User: A tryptophan on a helix marks this site on histone acetyltransferase GCN5 from Eurotiomycetidae. The binder is an antibody Fv, with heavy (HC) and light (LC) chains numbered sequentially.

Target: MDELARAPRHGPHFNELRRFLNQIQNHKQAWTFLSPVNKDEVPDYYNVITSPMDLSAMEQRLGQDSYTAPKDLVANLTLIFSNCRPYNDATTVYAKCANKLEKYMWSLIKEIPEWFDLLEE

Starting binder: VH: QVQLVQSGAEVKKPGSSVKVSCRASGGSFSKSTISWVRQAPGQGLEWMGGISLSLDRSHYAQKFQGRVTITADASTSTAYMELSSLRSEDTAVYYCARLADISDSDDDDLFSGFYYWGQGTLVTVSS VL: AIRMTQSPSSVSASVGDRVTITCRASQSKPELYAWYQQKPGKAPKLLIYSAGNLASGVPSRFSGSGSGTDFTLTISSLQPEDFATYYCQQEQLNFYTFGPGTKVDIK

A model of the two together, with the target as the first chain:
Amino acid sequence: MDELARAPRHGPHFNELRRFLNQIQNHKQAWTFLSPVNKDEVPDYYNVITSPMDLSAMEQRLGQDSYTAPKDLVANLTLIFSNCRPYNDATTVYAKCANKLEKYMWSLIKEIPEWFDLLEE
Amino acid sequence: QVQLVQSGAEVKKPGSSVKVSCRASGGSFSKSTISWVRQAPGQGLEWMGGISLSLDRSHYAQKFQGRVTITADASTSTAYMELSSLRSEDTAVYYCARLADISDSDDDDLFSGFYYWGQGTLVTVSS
Amino acid sequence: AIRMTQSPSSVSASVGDRVTITCRASQSKPELYAWYQQKPGKAPKLLIYSAGNLASGVPSRFSGSGSGTDFTLTISSLQPEDFATYYCQQEQLNFYTFGPGTKVDIK
């Protein structure tokens, strides 16, 4: 009887993308990107950043099977990093975290042969 | 060594404006972030806003939005804070402060906080 | 904006005592807190920055720690020169909030 209450099935790539996203989320430099920016605490943020993204939103999208291919998830990570720079100058801790986490992301992708098309830039 | 030297004390009437200057020496002015912090007599510290010199963008505490303007002049290495529509409760010491220069640390040190402070400028608002 | 409280608002202690000051923030950013010391008539002085690091020239009797929304400053053995008011600060993306301050008086 409990089989009908089991979690929904997920699409292709889910386990691989979950592992990849978990590695990003657990990185030392991920802390500033884990949750959405609070507009009550940072009132001008959403005036500057019109396409916000964070790791919690990506986790939600992954759970909803919104990522049909690895490139779509990597595009959202790249959006997190590219959003950071117009708001935060290069000398800030936030910009440094973005640079280090982005470098880490590419280091992970270099170990996944099935994703090597993403390295053609 | 970074030093921040502020303009002298001012006495102002209610409804007027004040513009306090903060001249920086030493270090790289164009890569700095300058904040303004005030302290009313017997009260705590209150952040008013700041400016990122490299992005040429100012940020203001909500309480001061619309009354404060923070600017800088790279040619004189000077930041400015202008507060308009002055009231008696704006009587305070106004400090400029600078974040730590991250470019002077290794990659594992995440310096933040106001490391350099000006001497303060007393602004008195009275009839 | 981040709301900050500090406790105690004041403390009177003897030289050699351990003093602990607690700051509470409305939002958790544990690596973005700072502590300042201010003596009468002087600008504040940075004591502790990001993740409990001592600022240059600050004696090792000062330490900071944080967990979630709670941050502490500890003076392990109070000295006469530690008479001052202490402020915590939290930062979020170029926006800053100071706590209301804690006055430390030496008996």

Advisor: Every structure and binding effect here is computed, not measured. Binder residues carry HC or LC; the rest belong to the target.

User: How does HC D107E change binding?

Advisor: Predicted binding stays about level. This CDR-H3 residue hydrogen-bonds to Lys100 through backbone either way, so side-chain length probably matters little. The parent sequence stays.

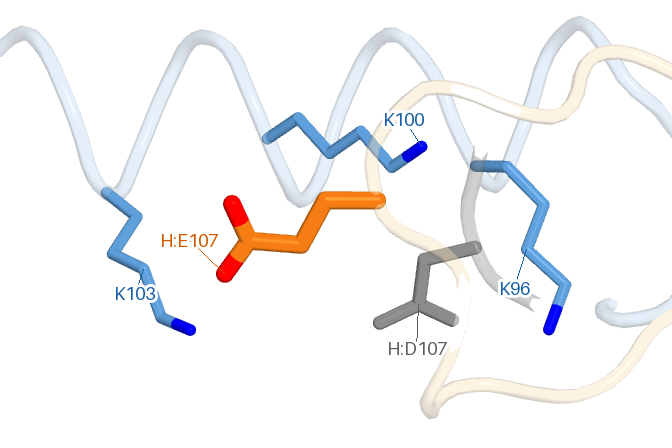
HC D107E near Lys96, Lys100 and Lys103, with the old side chain gray, the new orange and target residues blue. Throughout, dashed lines are the polar contacts of just the one model drawn; the text follows the consensus of the predictions, so the two can differ.

User: Does LC F95Y make the binder less sticky?

Advisor: No, stickier in the predictions. In CDR-L3, the ring still rests against Val42, Pro43 and Asp44, and the added hydroxyl hydrogen-bonds to Asp44, which likely explains the gain. This becomes the parent sequence.

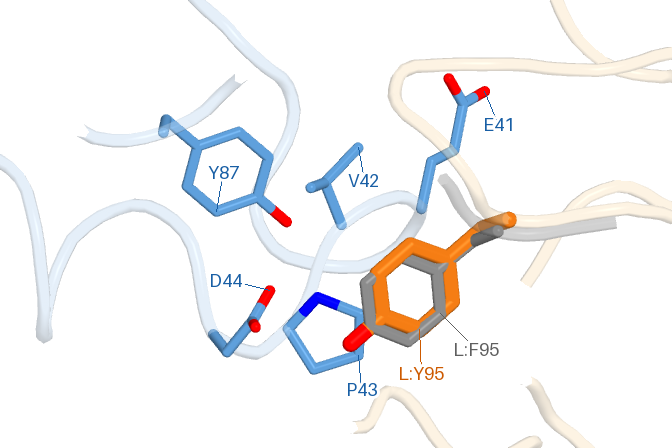
LC F95Y with Glu41, Val42, Pro43, Asp44 and Tyr87.

User: Does LC E91P hurt binding?

Advisor: No, it is predicted to be essentially neutral. The CDR-L3 glutamate packs against Tyr94 and hydrogen-bonds to it, whereas proline only grazes it. New contacts, HC Leu110 with Val93 and LC Leu93 with Tyr87, may compensate. It is not kept.

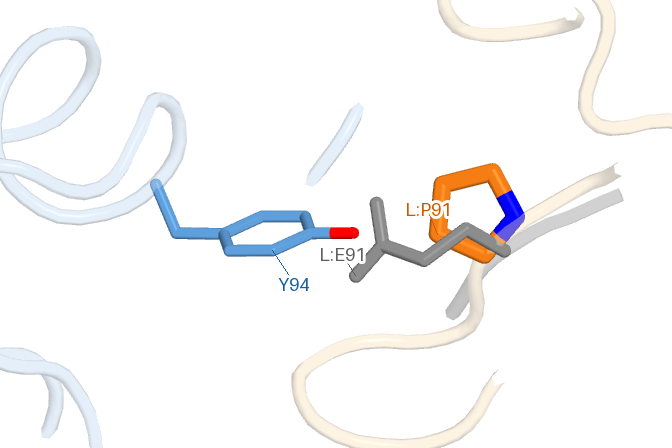
LC E91P beside Tyr94.

User: Can a candidate with HC H59F, S103V and S105G plus LC L32A out-bind the parent sequence?

Advisor: No, its predicted binding falls short. HC Phe59 in CDR-H2 gains packing on Asp44 and Tyr87, but both CDR-H3 positions lose backbone hydrogen bonds to Lys96. In CDR-L1, LC Ala32 keeps Trp31 but loses Val93, and the LC hydrogen bonds to Tyr94 disappear. The set is dropped, and this candidate cannot apportion the blame.

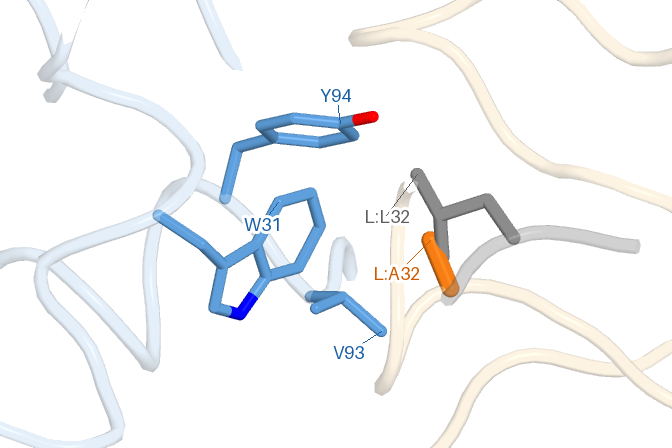
LC L32A with Trp31, Val93 and Tyr94.

User: Is HC S105D an improvement?

Advisor: No, the prediction is roughly equal. The serine's backbone hydrogen bond to Lys96 goes, while nearby HC Asp108 gains a salt bridge with Lys28, perhaps an even trade. The parent sequence stays.

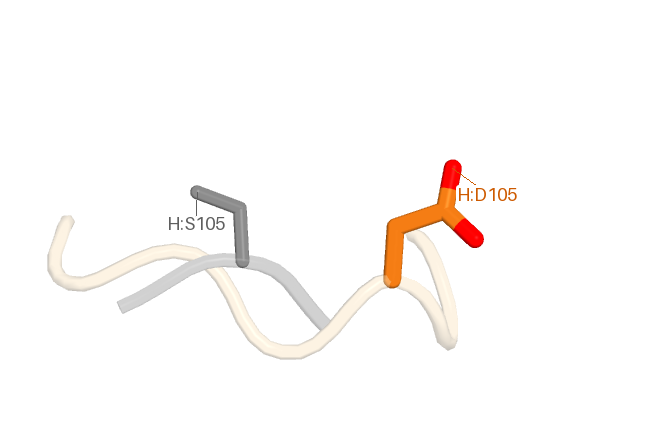
HC S105D, with the old binder laid onto the new pose and no target residue close enough to draw.

User: What does LC Q92I do to binding?

Advisor: It boosts predicted binding and is carried forward. In CDR-L3, glutamine hydrogen-bonds to Glu41 and touches Val42; isoleucine only packs against Glu41. CDR-H3 also gains contacts with Lys28, Lys96 and Lys100. Branching near the backbone may steady CDR-L3, though the local contacts alone do not explain the gain.

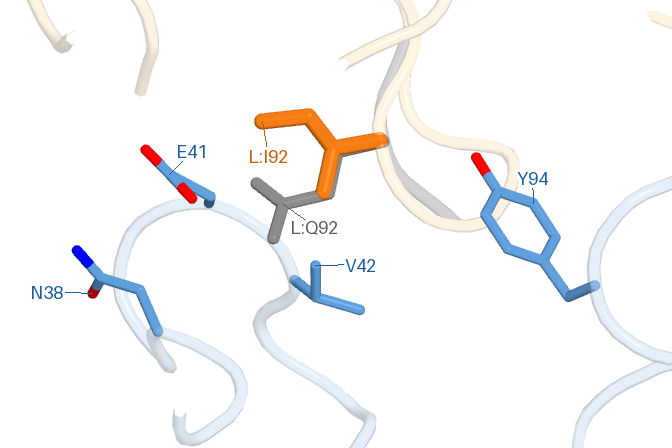
LC Q92I with Asn38, Glu41, Val42 and Tyr94.

User: Is the binder less sticky with LC E31P?

Advisor: No, about equally sticky as modelled. The CDR-L1 glutamate only brushes Trp31 and proline makes no lasting contact, so there seems little to lose. It is not adopted.

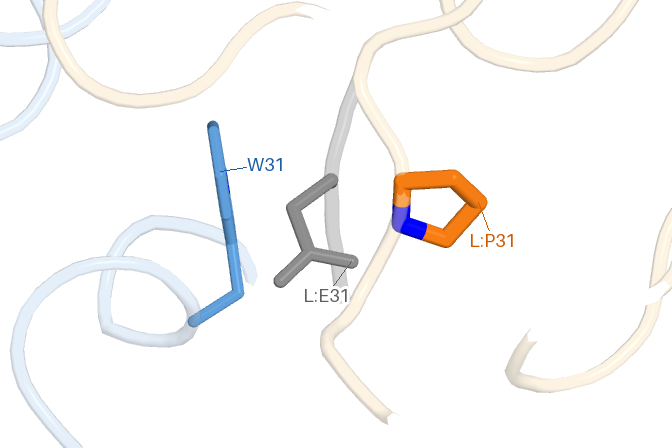
LC E31P beside Trp31.

User: Does binding suffer with HC T33S and S105D plus LC P30F and N94Q?

Advisor: No, together they are predicted to help, giving a new parent sequence. HC Ser33 in CDR-H1 hydrogen-bonds to Asp89, which threonine hardly reaches. LC Phe30 in CDR-L1 covers Thr32 as well as Trp31. The longer LC Gln94 in CDR-L3 keeps the hydrogen bond to Asn88, adds one to the Tyr87 backbone and packs against Thr92. HC position 105 has no stable contact before or after. No single mutation can take the credit.

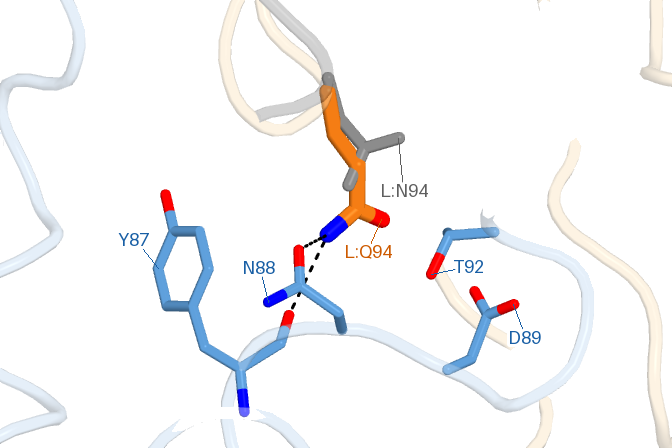
LC N94Q with Tyr87, Asn88, Asp89 and Thr92.

User: Can LC L93F out-bind the parent sequence?

Advisor: No, it is predicted to fall short, so leucine stays. This CDR-L3 leucine nestles among Val37, Val42 and Tyr94, with a backbone hydrogen bond to Tyr94. Phenylalanine keeps all that and also reaches Tyr45 and Tyr87, while HC Asp106 loses its backbone bond to Lys100. Despite the extra contacts, the rigid ring may fit the pocket less comfortably.

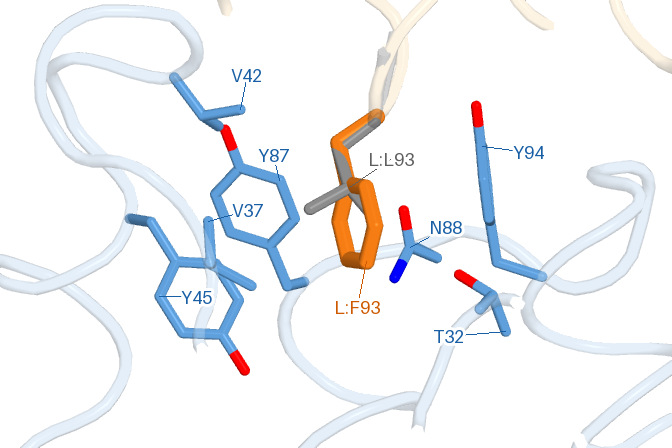
LC L93F with Thr32, Val37, Val42, Tyr45, Tyr87, Asn88 and Tyr94.

User: Does LC I92M improve on the parent sequence?

Advisor: No, it is a predicted step backward and is dropped. Methionine keeps Glu41 and adds Val42, as glutamine does. Both are long and flexible, which suggests that isoleucine's compact, branched shape matters more than reach.

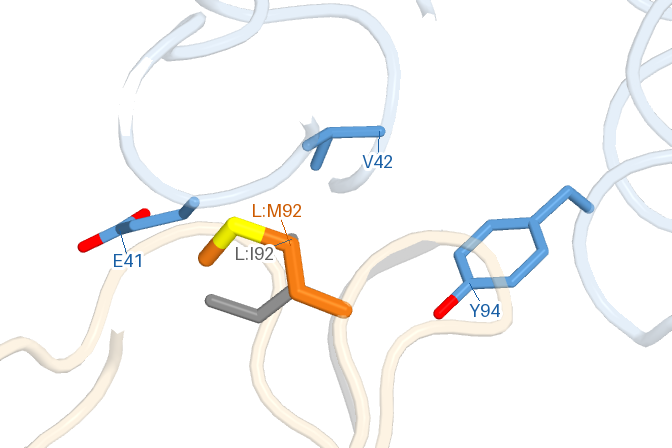
LC I92M with Glu41, Val42 and Tyr94.

User: How does HC D109K affect binding?

Advisor: Computed binding is much the same. The CDR-H3 aspartate scarcely meets Lys96, and lysine has no settled partner, which may be why reversing the charge is tolerated, although the loop loses contacts with Lys96 and Lys100 elsewhere. The parent sequence stays.

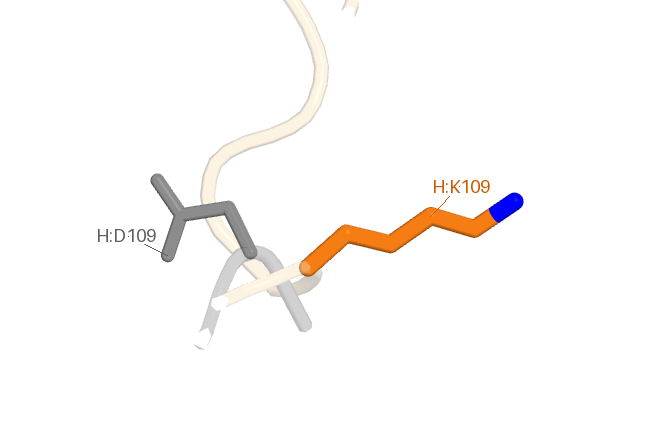
HC D109K, with the old binder laid onto the new pose and no target residue close enough to draw.

User: Is a candidate with HC R57I plus LC L32W, E91M and L93D less sticky?

Advisor: Yes, far less in the predictions, and it is discarded. The binder adopts a different pose. In CDR-H2, HC position 57 trades hydrogen bonds to the Pro86 and Tyr87 backbone for packing on Pro113. LC Trp32 lies against Lys103 and Trp106 instead of Trp31 and Tyr94, and LC positions 91 and 93 leave Tyr94 for Lys110. A charge in the leucine's nonpolar pocket is plausibly costly, but the four effects cannot be separated.

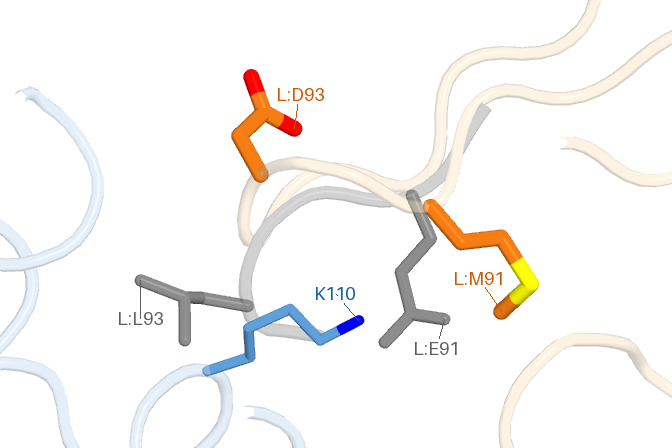
LC L93D and E91M near Lys110, with the old binder laid onto the new pose.

User: Does LC L32A hurt on its own?

Advisor: Yes, predicted binding suffers greatly, so leucine stays. It packs against Trp31 and Tyr94, which alanine hardly reaches, and LC Gln94 also loses its hydrogen bond to Asn88. The leucine probably fills the space between the two rings and supports CDR-L3.

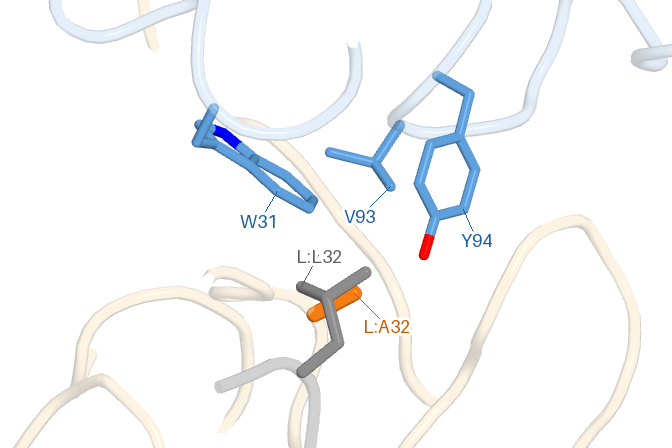
LC L32A with Trp31, Val93 and Tyr94.

User: Can HC L110F out-bind the parent sequence?

Advisor: No, the predictions show a tie, and it is not kept. This CDR-H3 position holds on to Val93 and swaps Trp31 for Gln29 and Cys97, so either hydrophobic side chain seems to serve.

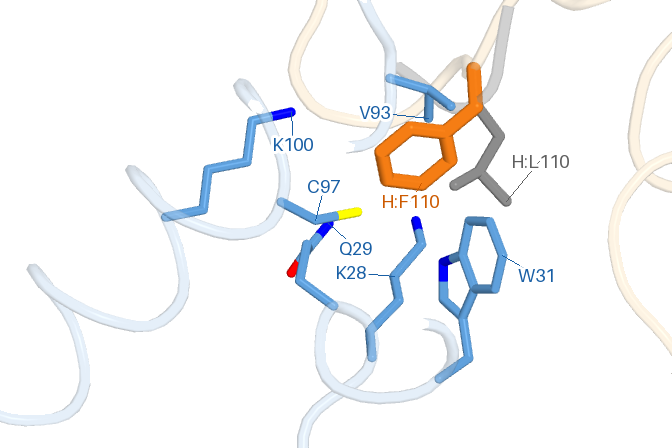
HC L110F with Lys28, Gln29, Trp31, Val93, Cys97 and Lys100.

User: Which candidate is best overall?

Advisor: The one carrying HC T33S and S105D with LC P30F, Q92I, N94Q and F95Y. It is predicted to bind far better than the start, with moderate confidence in the modelled interface.

Final binder: VH: QVQLVQSGAEVKKPGSSVKVSCRASGGSFSKSSISWVRQAPGQGLEWMGGISLSLDRSHYAQKFQGRVTITADASTSTAYMELSSLRSEDTAVYYCARLADISDDDDDDLFSGFYYWGQGTLVTVSS VL: AIRMTQSPSSVSASVGDRVTITCRASQSKFELYAWYQQKPGKAPKLLIYSAGNLASGVPSRFSGSGSGTDFTLTISSLQPEDFATYYCQQEILQYYTFGPGTKVDIK

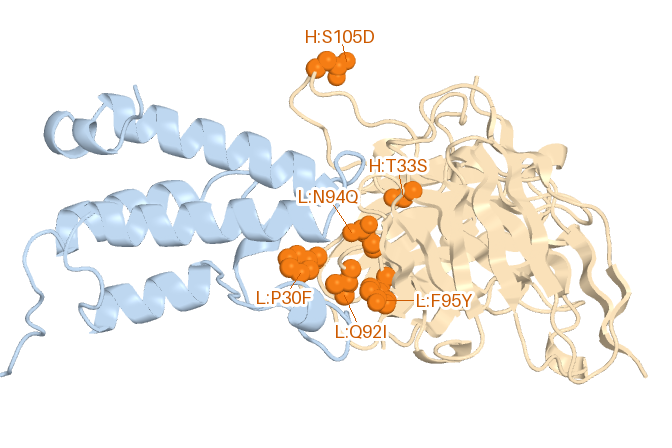
The final complex, target pale blue and binder pale orange, with side chains that differ from the start as orange spheres.

User: What does this target want from a binder?

Advisor: The predictions favor well-fitted nonpolar side chains at the center: LC Leu32 against Trp31 and Tyr94, LC Leu93 among Val37, Val42 and Tyr94, and branched LC Ile92 against Glu41. Beside them, LC Tyr95 supplies both a ring for packing and a hydroxyl for Asp44.

The target's Pro86 to Asp89 stretch takes hydrogen bonds from HC Ser33, Ser52 and Arg57 and LC Gln94, while LC Phe30 covers Trp31 and Thr32, though none of these is tested alone. The acidic CDR-H3 faces target lysines but tolerates the single changes tried.

The predictions argue against shrinking LC Leu32 to alanine, phenylalanine at LC 93, long flexible side chains at LC 92, and replacing several anchoring residues at once.